Nanobody variants against a RapZ C-terminal domain-containing protein

The starting design is a nanobody that sits against helices of a RapZ C-terminal domain-containing protein from Actinomycetes, using its CDR loops and part of its framework. All structures and binding outcomes here are computed predictions, with no experimental measurement behind them.

Target sequence: MNYSDSEFPWVHIETFGFEHGVPETVIGCLLVDLRGADLDDPAATAELDGRNGKDSDVVQHVMASRMAFTRIEQIVGQAKALLDFNARKNFTLRVLIGDETGRTRAVVVGDAVAEILTARGIPTEVEHHHLGIDTPK

Starting nanobody: EVQLVESGGGVVQPGGSLRLSCAASGFTISDYSTYWYRQAAGIERELIATIFTAGVAYYVDSVKGRFTISRDNSENTMYLQMNSLRAEDTGLYYCAREQSPRGMAFYWGQGTLVTVSS

In silico complex, binder last:
């Protein structure tokens, strides 16, 4: 399969915070819930509180978590399997990745998954829905 | 100009070790995720390892536990330590960096040949 000729992304990764509600879904998307995964929450560390998943210290903190690599591998594998199952041209798989706020863990994991899929020749785009959005009251 | 130059390939017996280098110029290696790929004869180039900007390593299953990716920021160089080499590891090894965050275009090195044979 030669992904390099595609005009469209084959995967669209969307990160979000569950506190903002789950984004509108289309049948056949992959929903990943990172709440309760063995990923350290940066907000629990005073030095990282209030920072987001584009900050290199936050990235390092999340990626050093016990299960970070395993979860990323699982998401990559699940996305590839769904693409293979839906072997049609111009199909875009939506991958929804959530944590509580959508500002840290989901952002870090989403970017890592996108980098790996791209490096494997799968055109991938990422949208972070809540990266700069305050917790609703 | 972004350039990547691989070195360290050679002939080694099964079970042997080899260390590959990827010297980067035109960019700071720690500012980008960088990748190792390999290509056996008649097969498409395959990703084998990544080092993310944060310094965290990722490996495909076929090399996990045998290969170690690292970088030396003072030398602007990425490395691939290959241990317990097998015949199926024979191929041309490339390092790479994305040209842009959402593009499929990469900067590639010229490759360095690794041959594992008895």

Residues are numbered sequentially along each chain, not by an antibody scheme. In the binder's CDR2, Phe52 rests on the target's Met63, Ala112 and Ile116. Binder Tyr58 lies against target Phe69, Glu73 and Ile116 and hydrogen-bonds to Arg120. The binder's Tyr35, Tyr37 and Leu47 gather around target Ala119, while Met104 in CDR3 reaches target Thr118 and Gly121.

Each variant makes swaps in the current lead, the best nanobody so far, beginning with this one.

1. What do A57T, Q99E and M104T do, given that binder Ala57 grazes target Phe69, Gln99 has no steady partner and Met104 rests on target Thr118 and Gly121? The variant ranks far worse than the start, with no reliable placement on the target. Shortening the methionine may cost useful packing, but the three swaps cannot be judged separately.

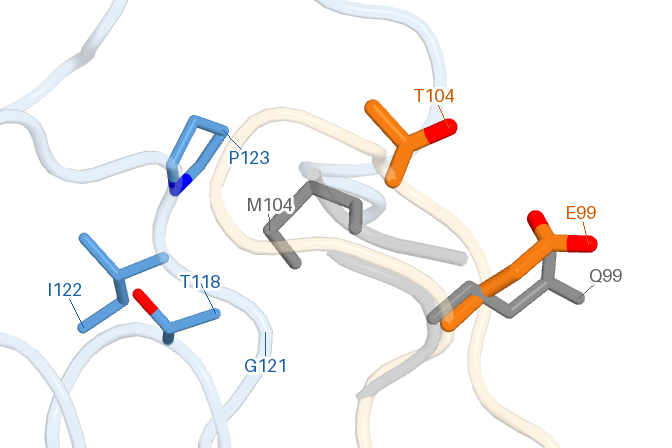
M104T and Q99E overlaid on the earlier pose near target Thr118 and Gly121, with old side chains gray, new ones orange and target residues blue. Here and below, any dashes link polar atoms that lie close in one sampled model; a bond that most other predictions lack is treated as absent in the text.

2. In CDR2, Val56 touches target Met63, Ala57 brushes target Phe69, and Tyr58 meets target Phe69, Glu73, Ile116 and Arg120. How do V56W, A57L and Y58W fare? They underperform badly in silico, leaving the binding geometry uncertain. Three larger side chains in a row may crowd the helical surface, and tryptophan lacks the tyrosine hydroxyl.

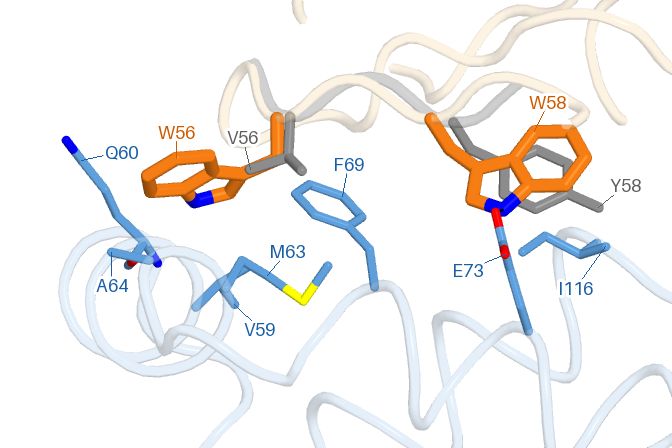
Y58W and V56W near target Met63, Phe69, Glu73 and Ile116.

3. Binder Tyr59 only skims target Phe69 and Glu73, Gly103 skims target Thr118, and Phe106 skims target Thr118 and Ala119. What follows from Y59F, G103A and F106R? This variant ranks better and becomes the current lead. Arg106 hydrogen-bonds to the backbone of target Thr118 and lies against Ala119. Binder Ala103 lightly touches target Tyr3 and Thr118, while Phe59 makes no lasting contact. The arginine's contacts could explain the gain, though no swap is isolated.

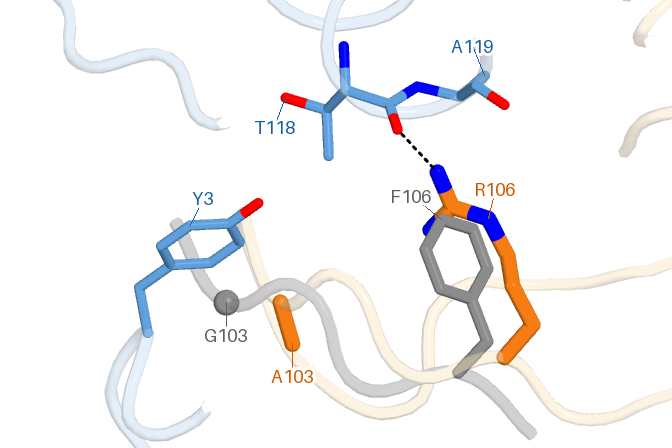
F106R and G103A beside target Tyr3, Thr118 and Ala119.

4. How does CDR3 respond to E98Y and S100Y, where Glu98 just reaches target Thr118 and Ser100 has no regular contact? The pair ranks far below the current lead, and no dependable complex emerges. The old contacts are too sparse to explain this, although two added rings might disturb the loop's shape.

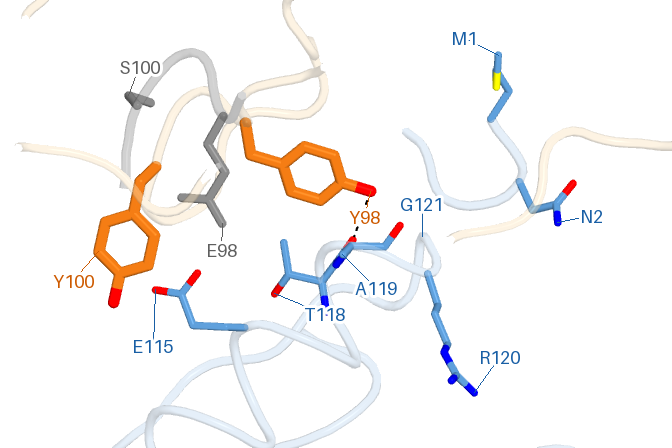
E98Y and S100Y with target Glu115, Thr118 and Ala119.

5. Binder Met104 now lies along target Thr118, Gly121, Ile122 and Pro123, while Arg106 engages target Thr118 and Ala119. What happens with M104Y and R106F? The variant outperforms the current lead in silico and replaces it. Tyr104 rests on target Pro123 and hydrogen-bonds to Glu125, and the restored Phe106 meets target Thr118. The nanobody also shifts: Phe52 gains target Phe69, Ala54 gains target Ser56 and Val59, and Leu47 leaves target Arg120. Tyrosine plausibly suits this edge of the site by offering a ring to the proline and a hydroxyl to the glutamate, but the gain belongs to both swaps together.

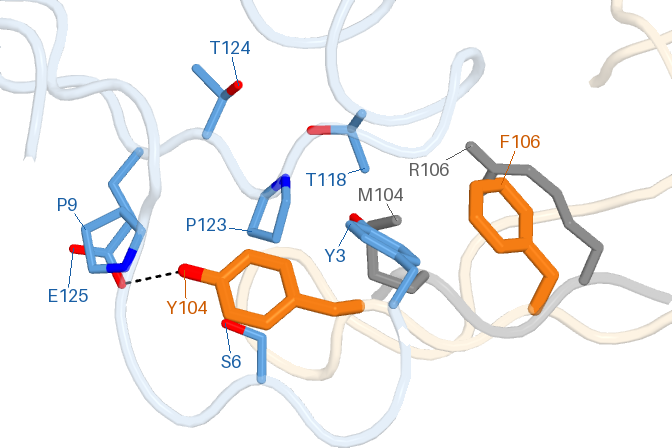
M104Y and R106F near target Thr118, Pro123 and Glu125.

6. What is the effect of F52Y alone, at a binder ring surrounded by target Met63, Phe69, Ala112, Glu115 and Ile116? It ranks far worse, and the nanobody finds no convincing position. The only addition is a hydroxyl, so the likely cause is a snug, largely nonpolar patch that has little room for it or cannot satisfy its hydrogen bonding.

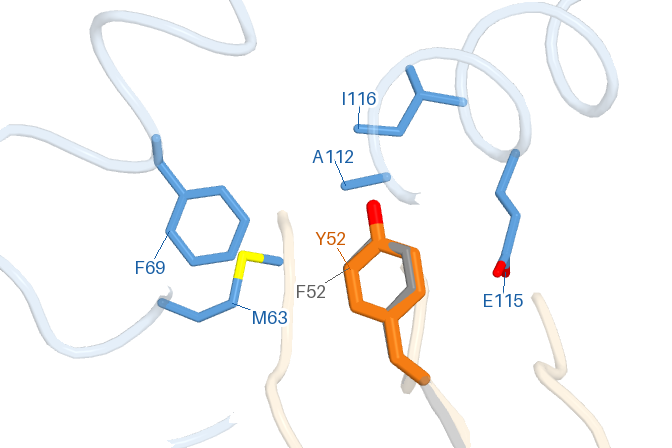
F52Y overlaid on the earlier pose among target Met63, Phe69, Ala112 and Ile116.

7. Binder Tyr58 covers target Phe69 and Ile116 and hydrogen-bonds to Glu73 and Arg120, while binder Tyr104 meets target Pro123 and Glu125. Where do Y58E and Y104F rank? Far worse than the current lead, with no trustworthy pose. Glutamate removes a ring and may repel target Glu73, and phenylalanine cannot supply the hydrogen bond to target Glu125. Either could matter.

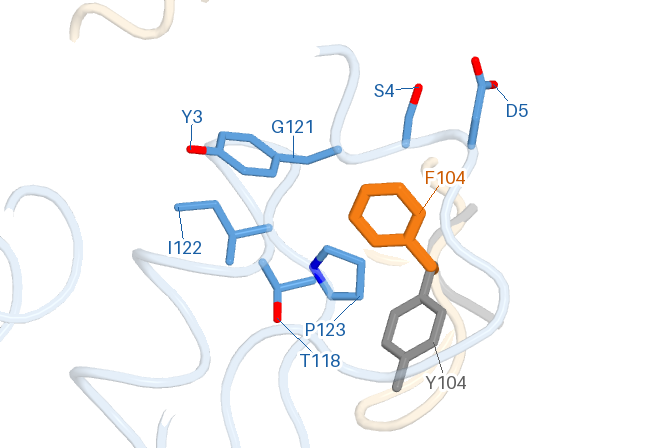
Y104F with target Tyr3, Thr118 and Pro123.

8. What comes of F59Y and Y104E, when binder Phe59 grazes target Glu73 and Tyr104 contacts target Pro123 and Glu125? The variant underperforms by a wide margin in silico and cannot be placed with confidence. An acid near target Glu125, in place of a hydrogen-bonding ring, is a plausible cause, though the swap at 59 may contribute.

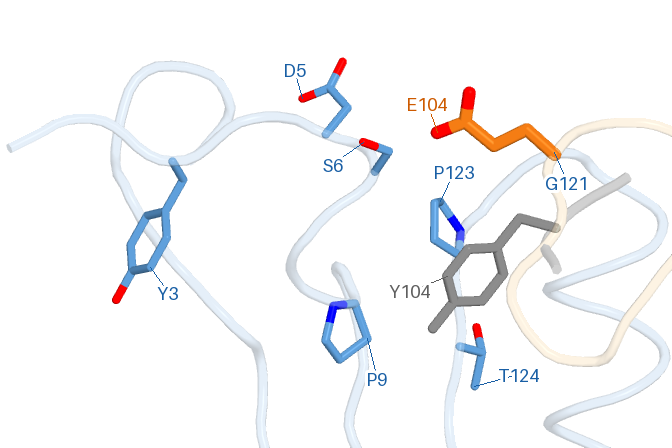
Y104E with target Tyr3, Pro9 and Pro123.

9. Binder Thr53 has no steady partner, Phe59 brushes target Glu73, and Tyr104 engages target Pro123 and Glu125. How do T53K, F59Y and Y104P compare with the current lead? They rank worse. Lys53 finds no partner either, and Tyr59 keeps the same faint contact. Pro104 only skims target Tyr3, and binder Ala54 loses target Ser56. The missing Tyr104 contacts offer a likely, unproven explanation.

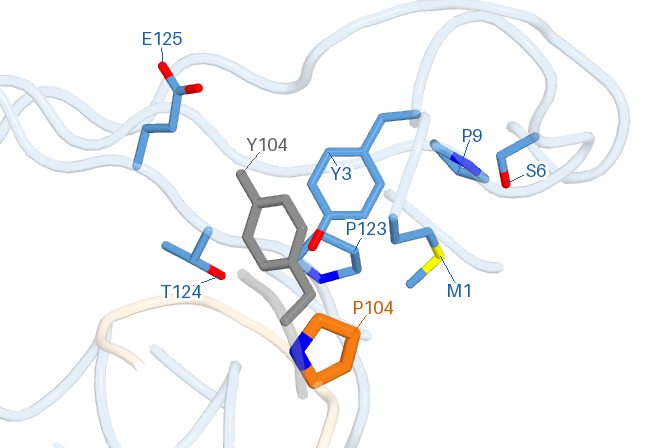
Y104P near target Tyr3, Pro123 and Glu125.

10. What about A57T, E98R and Y104T, which replace residues lightly touching target Phe69 and Thr118, along with the tyrosine at target Pro123 and Glu125? This combination ranks far worse and yields no settled pose. Threonine is probably too short to span the tyrosine's contacts, but the result gives no verdict on any single swap.

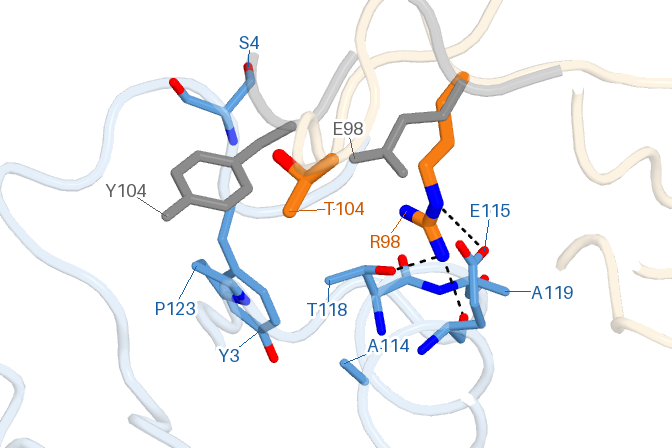
Y104T and E98R near target Glu115, Thr118 and Pro123.

11. Binder Tyr35 leans on target Ala119, and Phe52 sits among target Met63, Phe69, Ala112, Glu115 and Ile116. What do Y35M and F52L bring? The variant underperforms heavily in silico, with no reliable complex to inspect. Both new side chains are hydrophobic, which suggests that aromatic size or shape matters at one or both positions.

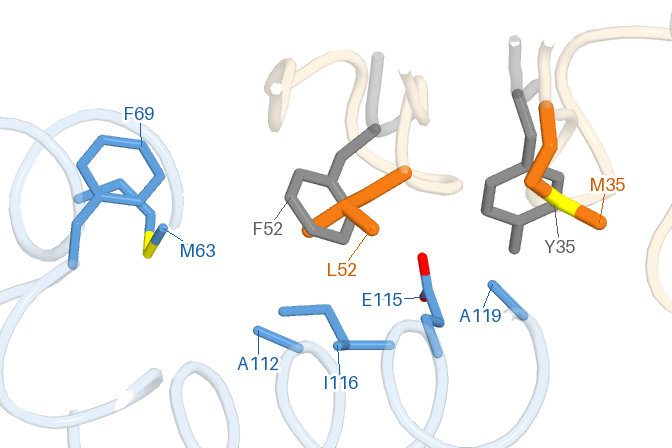
F52L and Y35M with target Met63, Phe69, Ile116 and Ala119.

12. How do Y104R and F106L fare, replacing the CDR3 rings that meet target Pro123 and Glu125, and target Thr118, respectively? Together they rank far worse, and the nanobody's placement is uncertain. The loop may depend on flat packing surfaces that flexible arginine and smaller leucine do not reproduce.

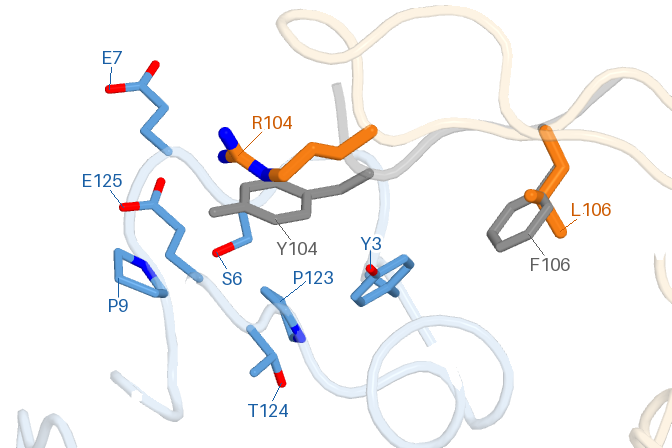
Y104R and F106L overlaid on the earlier pose near target Tyr3, Pro123 and Glu125.

13. Binder Phe52 and Tyr58 share target Phe69 and Ile116, Tyr58 also bonds to target Glu73 and Arg120, and Phe59 grazes that glutamate. What results from F52Y, Y58E and F59I? The variant ranks far below the current lead, without a credible pose. F52Y was damaging alone and may be enough to account for this, so little can be inferred about its companions.

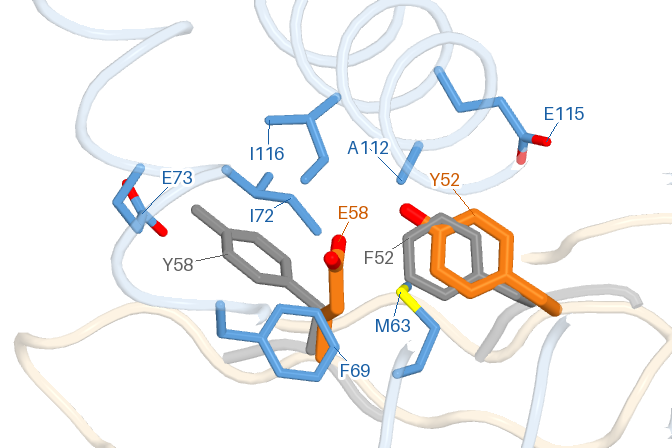
F52Y and Y58E overlaid on the earlier pose beside target Met63, Phe69, Glu73 and Ile116.

14. What does Y104R do by itself, where the binder's tyrosine rests on target Pro123 and hydrogen-bonds to Glu125? It underperforms sharply in silico. Arg104 lies against target Tyr3 and Pro123 but forms no salt bridge with Glu125, and binder Ala54 trades target Ser56 for Gln60. The tyrosine's ring and the placement of its hydroxyl seem to matter more than a complementary charge.

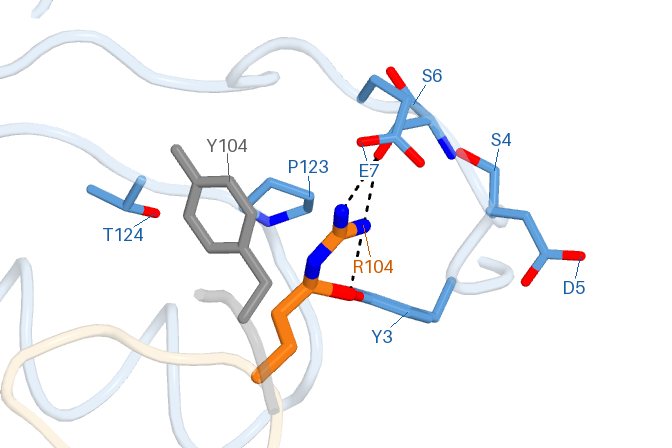
Y104R beside target Tyr3, Pro123 and Thr124.

15. And what does E98R do by itself, where the binder's glutamate makes only glancing contact with target Thr118? It ranks better, and the variant becomes the current lead. Arg98 now packs against that threonine. Its longer reach probably helps, as may replacing a negative charge near target Glu115. The same swap appears in variant 10, where its companions evidently mask any benefit.

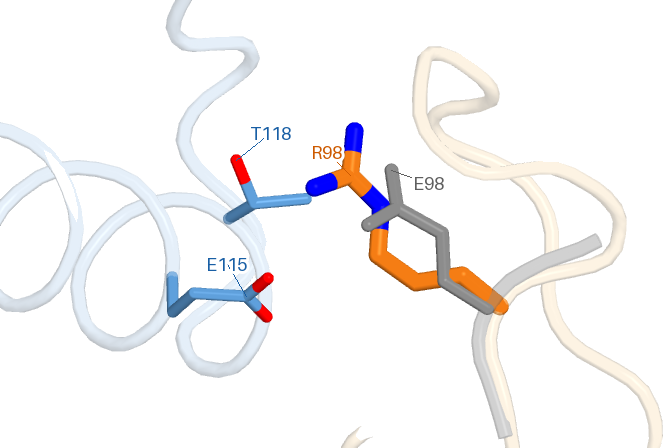
E98R beside target Glu115 and Thr118.

16. Binder Tyr35 now hydrogen-bonds to target Glu115 and touches Ala119, binder Arg98 lies on target Thr118, and Tyr104 meets target Pro123 and Glu125. How do Y35M, R98K and Y104L rank? Far worse, so the current lead stays. Met35 touches target Glu115 and Ala119, Lys98 forms a salt bridge with target Glu115 and a hydrogen bond to Thr118, and Leu104 meets target Tyr3, Thr118, Gly121 and Pro123. However, both tyrosines' hydrogen bonds vanish, as do binder Ala54's backbone bond to target Gln60 and Phe106's packing against target Thr118. These losses apparently outweigh the new contacts.

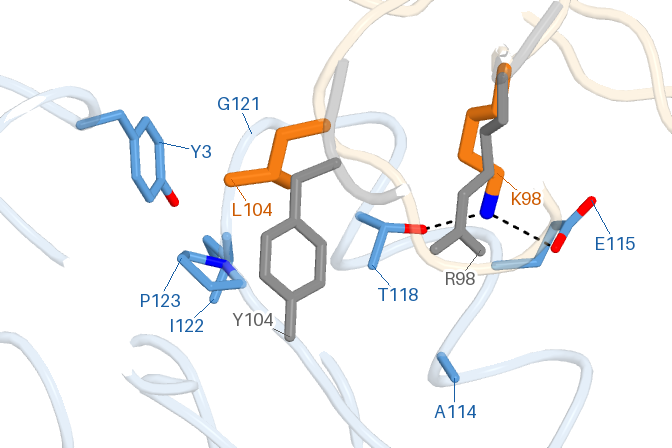
Y104L and R98K near target Tyr3, Glu115, Thr118 and Pro123.

The best design overall is variant 15, which ranks far better than the start and has a confidently predicted interface. It carries Y59F, E98R, G103A and M104Y, with position 106 back at its original phenylalanine.

Final nanobody: EVQLVESGGGVVQPGGSLRLSCAASGFTISDYSTYWYRQAAGIERELIATIFTAGVAYFVDSVKGRFTISRDNSENTMYLQMNSLRAEDTGLYYCARRQSPRAYAFYWGQGTLVTVSS

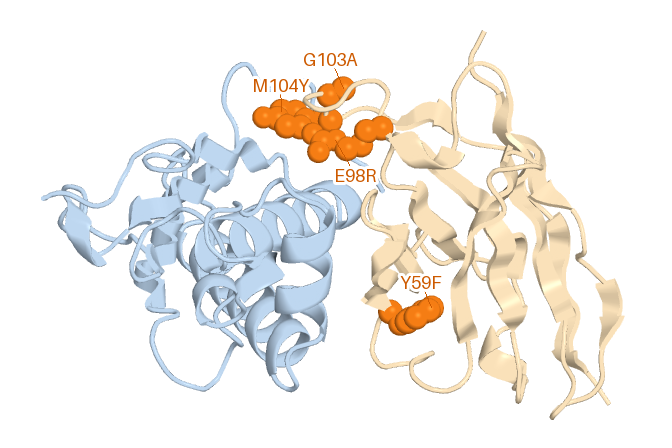
The whole final complex, with the target pale blue, the binder pale orange and side chains that differ from the start as orange spheres.

The predictions favor a binder that covers the target's nonpolar helical patch with aromatic CDR2 side chains. Position 52 is best served by phenylalanine, without a hydroxyl, against target Met63, Phe69 and Ile116. Tyrosine at 58 combines packing with hydrogen bonds to target Glu73 and Arg120, and tyrosine at 35 does likewise at target Ala119 and Glu115, although neither is swapped alone.

In CDR3, the predictions favor tyrosine at 104 to span target Pro123 and Glu125, with arginine at 98 and phenylalanine at 106 against target Thr118. Binder Phe59 and Ala103 are carried along without separate evidence of benefit. The clearest swaps to avoid are F52Y and Y104R. The combined swaps also caution against bulkier residues across 56 to 58, acids at 58 or 104, and giving up interface rings for aliphatic side chains, even when new contacts appear.